# Nanobody design review: 5-hydroxyisourate hydrolase

The target is a bacterial 5-hydroxyisourate hydrolase.

Target sequence: MISTHVLDVSIGRPAPGMRVTASRVEDTRRSTIAADVTDSEGRVRELVPDMALVGGGVFELTFETGTYFSARGVTHFHPRVTVTIEVADPSQHYHVPVLVSPFGYTTYRGS

Starting nanobody, numbered sequentially along the chain: QVQLVESGGGSVQAGGSLRLSCAASGKTSGFDFYGWFRQAPGKEREGVAALALKNGEQYYADSVKGRFTVSLDNAKNTVYLQMNSLKPEDTALYYCAAMRLALGSDGPEETETYWGQGTQVTVSA

Modelled complex:
Amino acid sequence: MISTHVLDVSIGRPAPGMRVTASRVEDTRRSTIAADVTDSEGRVRELVPDMALVGGGVFELTFETGTYFSARGVTHFHPRVTVTIEVADPSQHYHVPVLVSPFGYTTYRGS
Amino acid sequence: QVQLVESGGGSVQAGGSLRLSCAASGKTSGFDFYGWFRQAPGKEREGVAALALKNGEQYYADSVKGRFTVSLDNAKNTVYLQMNSLKPEDTALYYCAAMRLALGSDGPEETETYWGQGTQVTVSA
């Protein structure tokens, strides 16, 4: 299972209402497998369910940061942020937080 | 409203075969995945097989690769799990699942997941 948490570090608060999609990446193909919107605490507690991770592989998480900042009237650089991860063991929990600002971001594997 | 009903479970000797069926009813159009899961006594539920409907790709857990095959009959809205060369370790409650990406004005917005009630598979040594 994959979960995420988005913090808007420009204001030191969670980023609610952000669209997040996940895609499975294979050779020449990318397929959207999951989607959700961050809650009032900036979280998606179950973004990618276990069914969509069967077989493991490479996945991309796309955060619609541009629409988030545009809705708030904030000038920004990234139309969206994409984070690529590898899932070797589909039974594990993968938490992928993103710290976002108008002109930068940081991501890591959390817990 | 979506309902998933599994059938075809039962008891079989090791080395045998079973075919599970999962009939989907209700608002079944627009599913993106069907999946099969299993839960053995005292273990966590694990993904066994998945079928991506958009491109027809099939995914399998390493423990069942080469022995199990997932397939779909679109006309019947029925997904199958063909289980060959069964082992005692395959003994579990088997669940069907389906997933839909609900669309918003700007593309996919939410993932909807549906579960069946499960069907028991028992493989004796």
């Amino acid at each position: 299972m994959i979960s995420t948490h988005v913090l808007d570090v420009s204001i030191g608060r969670p980023a609610p209402g952000m669209r997040v999609t996940a895609s499975r990446v294979e050779d020449t193909r990318r397929s959207t497998i999951a989607a959700d919107v961050t809650d009032s605490e900036g979280r998606v507690r179950e973004l990618v369910p276990d069914m969509a991770l069967v077989g493991g592989g490479v996945f991309e998480l796309t955060f619609e940061t541009g629409t988030y900042f545009s809705a708030r009237g904030v000038t920004h650089f990234h139309p969206r942020v994409t984070v690529t991860i590898e899932v070797a063991d589909p039974s594990q929990h993968y938490h992928v937080p993103v710290l976002v600002s108008p002109f930068g971001y940081t991501t890591y594997r959390g817990s | 409203q979506v309902q998933l009903v599994e059938s075809g479970g039962g008891s079989v000797q090791a080395g045998g075969s079973l075919r599970l069926s999962c009939a989907a009813s209700g608002k079944t159009s627009g599913f993106d995945f069907y999946g099969w899961f299993r839960q053995a006594p005292g273990k966590e539920r694990e993904g066994v097989a998945a079928l991506a409907l958009k491109n027809g790709e099939q995914y399998y857990a390493d423990s069942v690769k080469g022995r199990f095959t997932v397939s779909l009959d679109n006309a019947k809205n029925t997904v199958y799990l063909q289980m060959n060369s069964l082992k005692p370790e395959d003994t579990a409650l088997y669940y069907c699942a389906a997933m839909r990406l609900a669309l918003g004005s700007d593309g996919p917005e939410e993932t909807e997941t549906y579960w069946g009630q499960g069907t028991q598979v028992t493989v004796s040594a």

All structures here are predicted, and every binding outcome is computed from them rather than measured.

## The CDR loops and the target's strands

Mutant 1, p.Asn55Phe + p.Tyr59Trp + p.Glu109Tyr, is computed to be unfavorable against the starting design, which serves as the reference. In that design, CDR2 Tyr59 rests on target Arg24, Glu26 and Val54 and hydrogen-bonds to Glu26, while Asn55 grazes target Arg29 and Ser31. CDR3 Glu109 forms a salt bridge with target Arg19 and a backbone hydrogen bond with Asp36. The mutant has no reliable pose, so its contacts are unknown, but losing the acid and the Tyr59 hydroxyl could both matter.

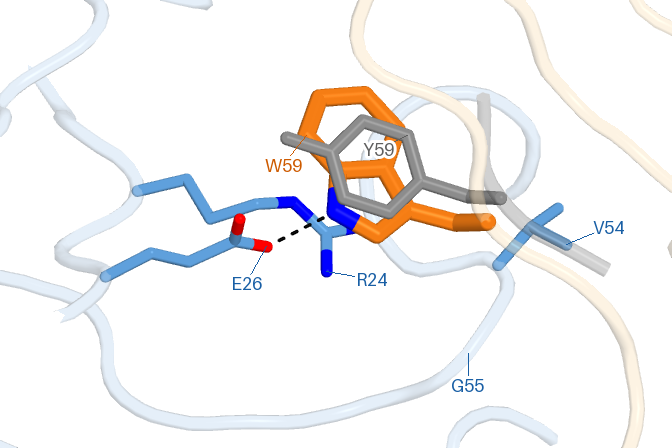
Binder p.Tyr59Trp beside target Arg24, Glu26 and Val54, with the old side chain gray, the new one orange and target residues blue. The close-ups each come from a single predicted structure, whose polar contacts are dashed; the text counts only contacts that most of the models share.

With mutant 2, p.Tyr34Phe + p.Thr111Val, the modelled interface deteriorates. CDR1 Tyr34 only brushes target Met51 in the reference, whereas CDR3 Thr111 hydrogen-bonds to the backbone of target Ala35 through both its main chain and its side chain. Valine has threonine's shape without its hydroxyl, so a lost polar anchor is a plausible cause. No dependable pose emerges to confirm this, and position 34 loses a hydroxyl too.

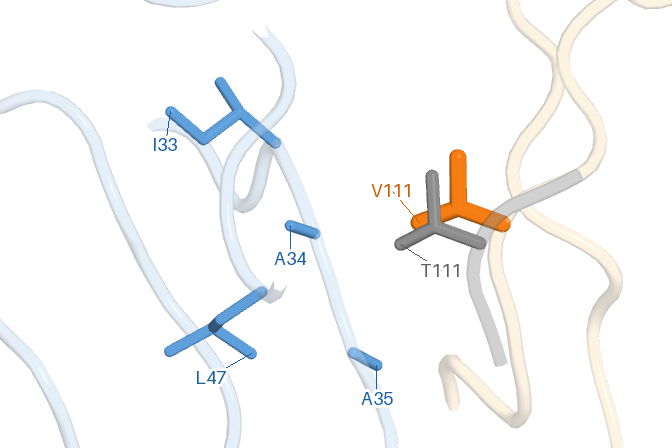
Binder p.Thr111Val with target Ile33, Ala34, Ala35 and Leu47.

Mutant 3, p.Ala50Phe + p.Gly104Leu + p.Pro108Ala, is predicted to be very harmful. The reference's CDR2 Ala50 sits against target Val54; in CDR3, Gly104 skims target Arg19 and Pro108 lies on target Thr32. The mutant cannot be placed with confidence. A phenyl ring may not fit where a methyl group did, and replacing both a glycine and a proline may reshape CDR3.

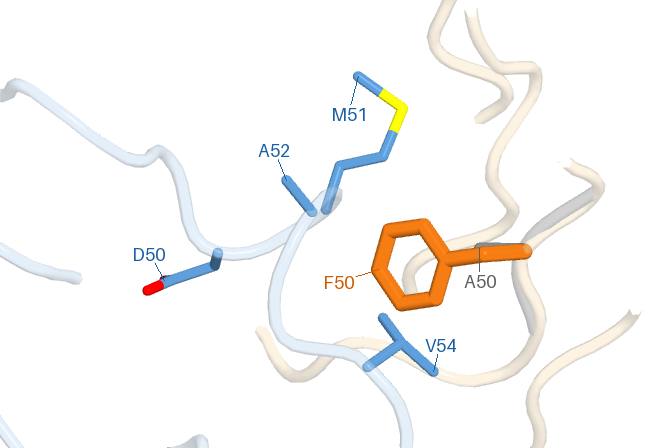
Binder p.Ala50Phe, laid onto the reference pose, near target Asp50, Met51, Ala52 and Val54.

Mutant 4 combines p.Tyr59Met + p.Ala97Met + p.Leu101Tyr and is computed to be strongly unfavorable. Methionine removes the ring and hydroxyl that binder Tyr59 presents to target Arg24, Glu26 and Val54. The other mutations enlarge CDR3 residues that already touch the target: Ala97 at Met51, and Leu101 along Thr32, Ile33 and Ala34. Crowding is a reasonable guess, though the pose is too uncertain to show it.

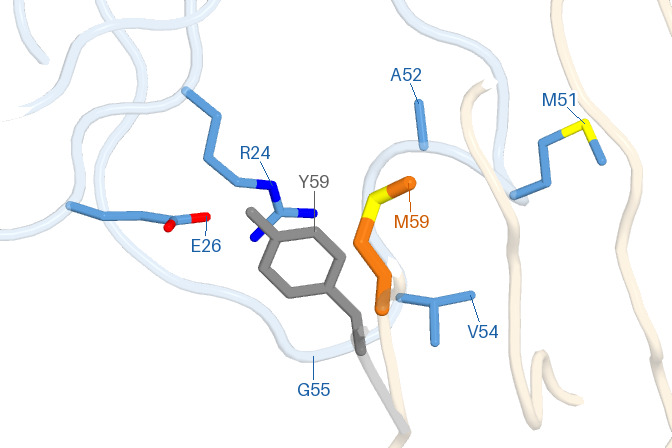
Binder p.Tyr59Met among target Arg24, Glu26, Met51 and Val54.

The modelled interface deteriorates sharply in mutant 5, p.Tyr59Pro + p.Ser105Leu + p.Gly107Leu, which finds no convincing pose. Proline gives up the aromatic contacts of binder Tyr59 and removes a backbone NH, which can disturb a strand. CDR3 Ser105 and Gly107 had only glancing contact with target Arg19, whose charged tip offers leucine little. Every replacement of Tyr59 so far accompanies a loss, although none is isolated.

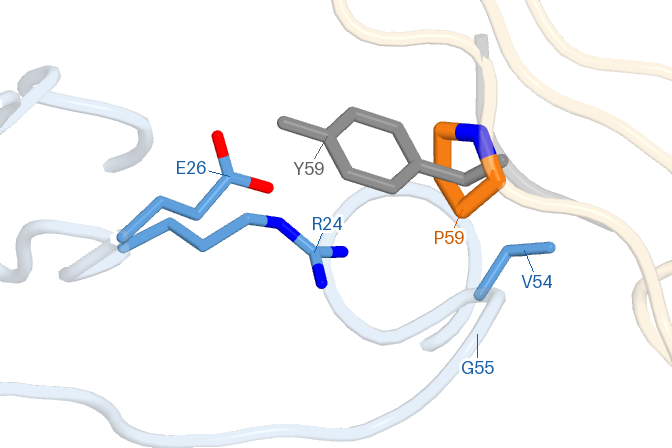
Binder p.Tyr59Pro, laid onto the reference pose, with target Arg24, Glu26 and Val54.

## Around target Met51 and the neighboring strand

Mutant 6, p.Ala98Phe + p.Thr113Ile, is predicted to be very harmful. Both reference residues lie at the base of CDR3 and lightly touch target Met51, with Thr113 also near target Pro49. Larger hydrophobic groups might seem suited to such neighbors, yet no reliable complex results. Light contact need not mean spare room, and these positions may help support the loop.

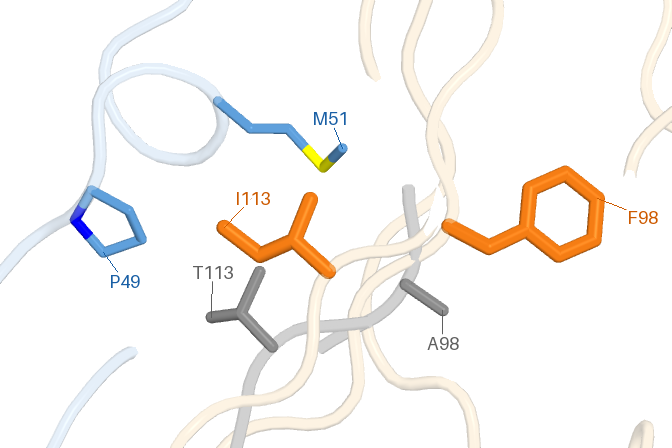
Binder p.Ala98Phe + p.Thr113Ile near target Pro49 and Met51.

For mutant 7, p.Asn55His + p.Leu101Phe + p.Glu110Ala, the change is computed to be unfavorable. Binder Asn55 is peripheral to target Arg29 and Ser31, as Glu110 is to target Ala35 and Asp36, while Leu101 lies directly on target Thr32 to Ala34. The new contacts cannot be read from the uncertain model. As in mutant 4, a ring at position 101 accompanies a loss, hinting that this spot prefers an aliphatic chain.

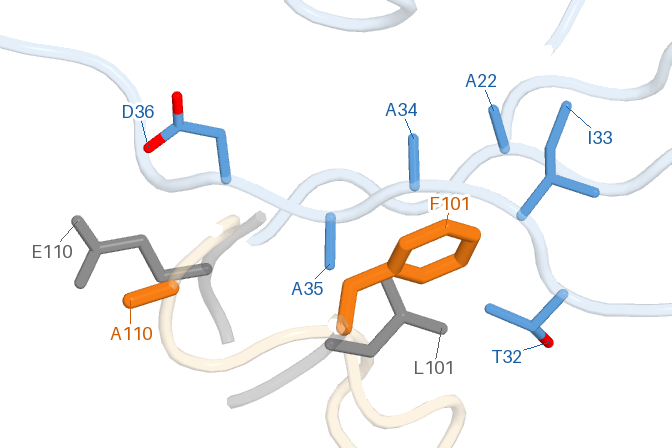
Binder p.Leu101Phe + p.Glu110Ala, laid onto the reference pose, along target Thr32 to Asp36.

Mutant 8, p.Gly35Ser + p.Gly107Asp, makes the modelled interface deteriorate greatly and leaves the pose unresolved. Binder Gly35 in CDR1 just reaches target Met51, and Gly107 just reaches target Arg19. An acid near that arginine looks sensible, but the pair does not benefit. Adding a side chain at position 35 may take space that Met51 needs.

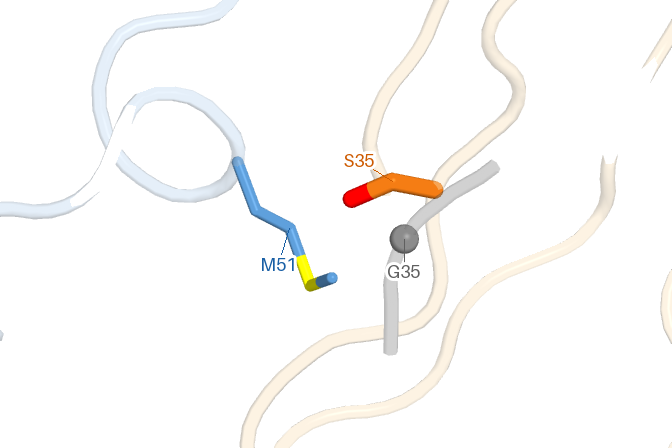
Binder p.Gly35Ser next to target Met51.

Mutant 9, p.Tyr34Met + p.Thr111Asn, is computed to be highly favorable and becomes the reference. Binder Met34 brushes target Met51 just as tyrosine did. Asn111 trades threonine's bonds to target Ala35 for hydrogen bonds to the backbone and side chain of Glu46, in a target loop. An amide can donate and accept such bonds, which the valine of mutant 2 cannot, though Met34 may share the credit.

The surrounding contacts shift as well. Binder Phe33 gains target Ala52, Leu101 leaves target Ile33 for Pro49, and Tyr59 loses its hydrogen bond to target Glu26.

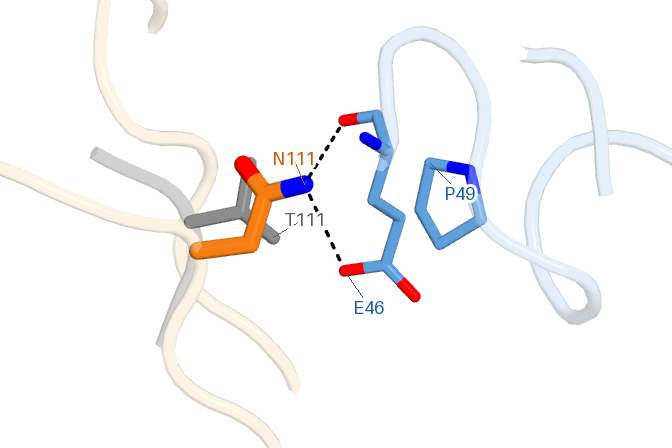
Binder p.Thr111Asn with target Glu46 and Pro49, the old binder laid onto the new pose.

## CDR2 at target Arg29 and CDR3 at target Pro49

Mutant 10, p.Glu57Lys + p.Arg100Lys + p.Leu101Ile, is predicted to be harmless but no real gain, so the reference stays. CDR2 Glu57 paired with target Arg29; lysine pairs with target Glu26 instead, but sits close to the like-charged Arg29. Binder position 100 has no stable contact either way. Ile101 keeps target Pro49 and adds Ala34, Tyr59 regains target Glu26, and Asn111 reaches target Pro49. Repulsion from Arg29 may offset these additions.

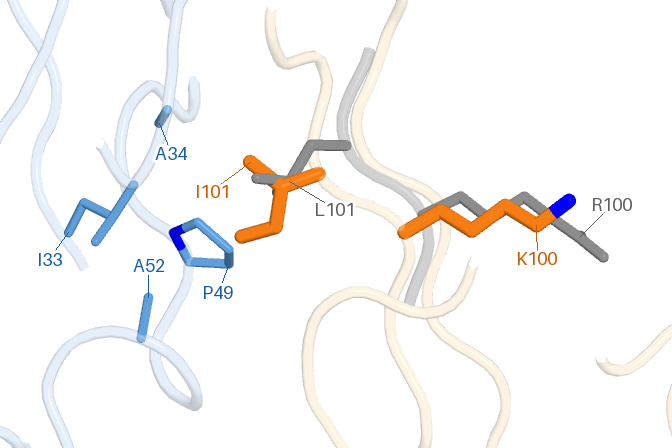
Binder p.Leu101Ile + p.Arg100Lys with target Ile33, Ala34, Pro49 and Ala52.

The modelled interface improves with mutant 11, p.Asn55Asp + p.Leu101Ile + p.Gly107Val, which takes over as the reference. Where binder Asn55 merely grazed target Ser31, the similarly sized Asp55 forms a salt bridge with target Arg29. Ile101 again spans target Ala34 and Pro49, and Val107 lightly meets target Asp36 and Val37, where glycine had no steady contact. Nearby, binder Pro108 settles on target Asp39 and Glu109 gains a backbone hydrogen bond involving target Asp36. Charge pairing and a better-seated CDR3 may both contribute.

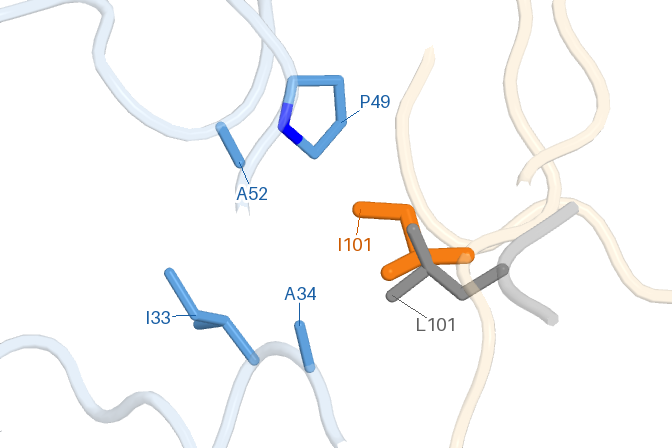
Binder p.Leu101Ile with target Ile33, Ala34, Pro49 and Ala52.

Mutant 12, p.Lys54Gly + p.Glu57Tyr + p.Ala102Pro, is computed to be unfavorable and is not kept. Binder Tyr57 loses glutamate's salt bridge to target Arg29 but escapes repulsion from target Glu26, hydrogen-bonding to it and lying against both residues. Pro102, which has no backbone NH, loses alanine's main-chain bond to target Ala35. Binder Phe33 gains target Ile33, and Tyr59 bonds to target Arg29. These mixed changes do not clearly explain the loss. Binder position 54 makes no steady contact before or after, but glycine could loosen CDR2.

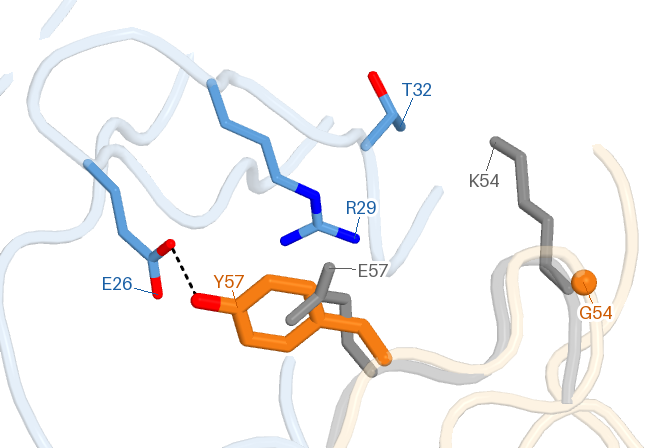
Binder p.Glu57Tyr + p.Lys54Gly near target Glu26, Arg29 and Thr32.

## CDR1 and the middle of CDR3

Mutant 13, p.Gly35Val + p.Lys54Arg + p.Asp106Ser, is predicted to be severely harmful. In the reference, binder Gly35 skims target Met51, Asp106 skims target Val37, and Lys54 has no lasting partner. The mutant lacks a trustworthy pose. As in mutant 8, a side chain at position 35 coincides with a large loss, which suggests tight space without proving it.

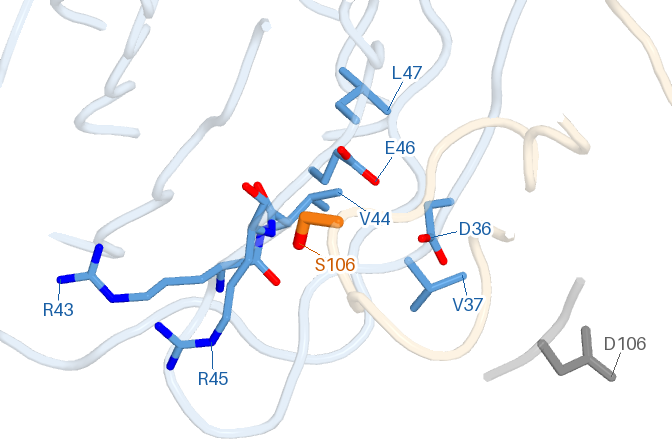
Binder p.Asp106Ser, laid onto the reference pose, with target Asp36, Val37 and Arg43 to Leu47.

Mutant 14, p.Phe33Tyr + p.Leu103Val + p.Val107Arg, leaves the modelled interface about as good as before and is not adopted. CDR1 Tyr33 covers target Met51 and Ala52 as phenylalanine did. Shortening binder Leu103 replaces packing on target Ala34 with a slight touch on Ala35, and Arg107 stays as peripheral to target Asp36 and Val37 as valine was. Binder Asp55 also loses its salt bridge to target Arg29. The contacts do not explain why these losses cost so little.

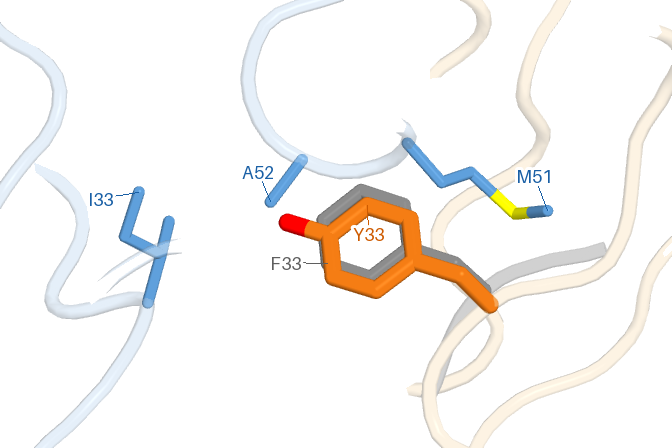
Binder p.Phe33Tyr against target Ile33, Met51 and Ala52.

Mutant 15, p.Gly104Asp + p.Ser105Gly, is predicted to be harmful, and the reference stands. Binder Asp104 gains a salt bridge with target Arg19 but loses glycine's backbone hydrogen bond to target Ala35. Position 105 stays in marginal contact with target Arg19 and Val37. An exposed ion pair may be poor compensation if the loop needs glycine's freedom here, a reading consistent with the leucine in mutant 3.

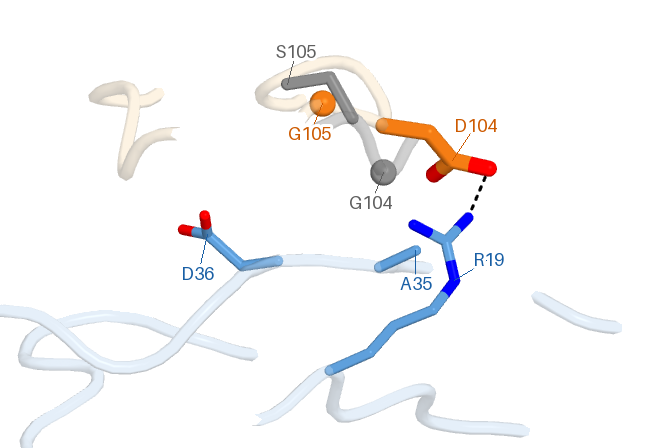
Binder p.Gly104Asp + p.Ser105Gly with target Arg19, Ala35 and Asp36.

Mutant 16, p.Glu57Tyr + p.Met99Val + p.Ala102Pro, is computed to be favorable and becomes the reference. Binder Tyr57 lies on target Arg29, giving up the salt bridge along with the repulsion from Glu26. CDR3 Val99 keeps methionine's contacts with target Pro49 and Met51, while Pro102 again loses the backbone bond to target Ala35. Binder Phe33 gains target Ile33, Ala50 gains target Met51, and Tyr59 hydrogen-bonds to target Arg29.

Mutant 12 shares Tyr57 and Pro102, so the opposite outcomes point to keeping Lys54, introducing Val99, or both. The compact valine may let the binder close more snugly around target Met51.

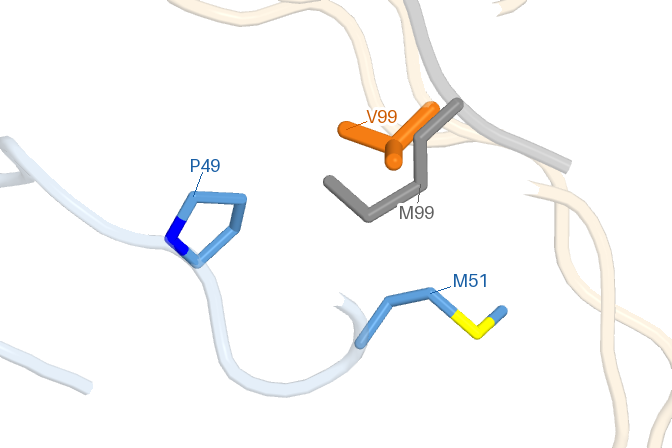
Binder p.Met99Val against target Pro49 and Met51.

## The resulting interface

Mutant 16 is the best design overall, with a confident modelled interface and a large predicted improvement over the start. It carries p.Tyr34Met + p.Asn55Asp + p.Glu57Tyr + p.Met99Val + p.Leu101Ile + p.Ala102Pro + p.Gly107Val + p.Thr111Asn.

Final sequence: QVQLVESGGGSVQAGGSLRLSCAASGKTSGFDFMGWFRQAPGKEREGVAALALKDGYQYYADSVKGRFTVSLDNAKNTVYLQMNSLKPEDTALYYCAAVRIPLGSDVPEENETYWGQGTQVTVSA

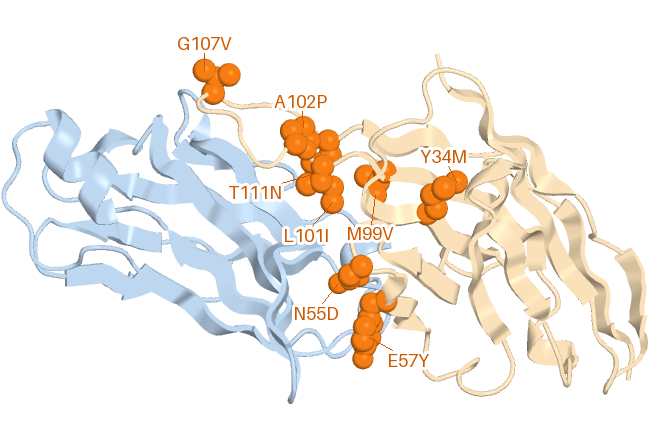
The whole final complex, with the target pale blue, the binder pale orange and side chains that differ from the start as orange spheres.

The predictions favor a close hydrophobic fit around target Pro49, Met51, Ala52 and Val54. The binder supplies rings at Phe33 and framework Phe37, a small Ala50, and branched aliphatic chains at Val99 and Ile101, with Leu103 extending the packing to target Ala34 and Ala35.

Around that core, they favor polar partners. Binder Asn111 hydrogen-bonds to target Glu46, while Asp55, Tyr57 and Tyr59 meet target Arg29 with a charge, a ring and a hydrogen bond. Binder Ser105 and Asp106 engage target Arg19, and Pro108 and Glu109 hold the stretch from target Asp36 to Asp39.

The predictions argue against replacing binder Gly35, Tyr59 or Gly104, adding bulk at positions 50, 97 or 98, putting a ring at 55 or 101, and making 111 nonpolar. Each warning comes from combined mutations and remains provisional. A new salt bridge does not by itself ensure a predicted gain, particularly when it comes with a like-charged neighbor or a lost backbone bond.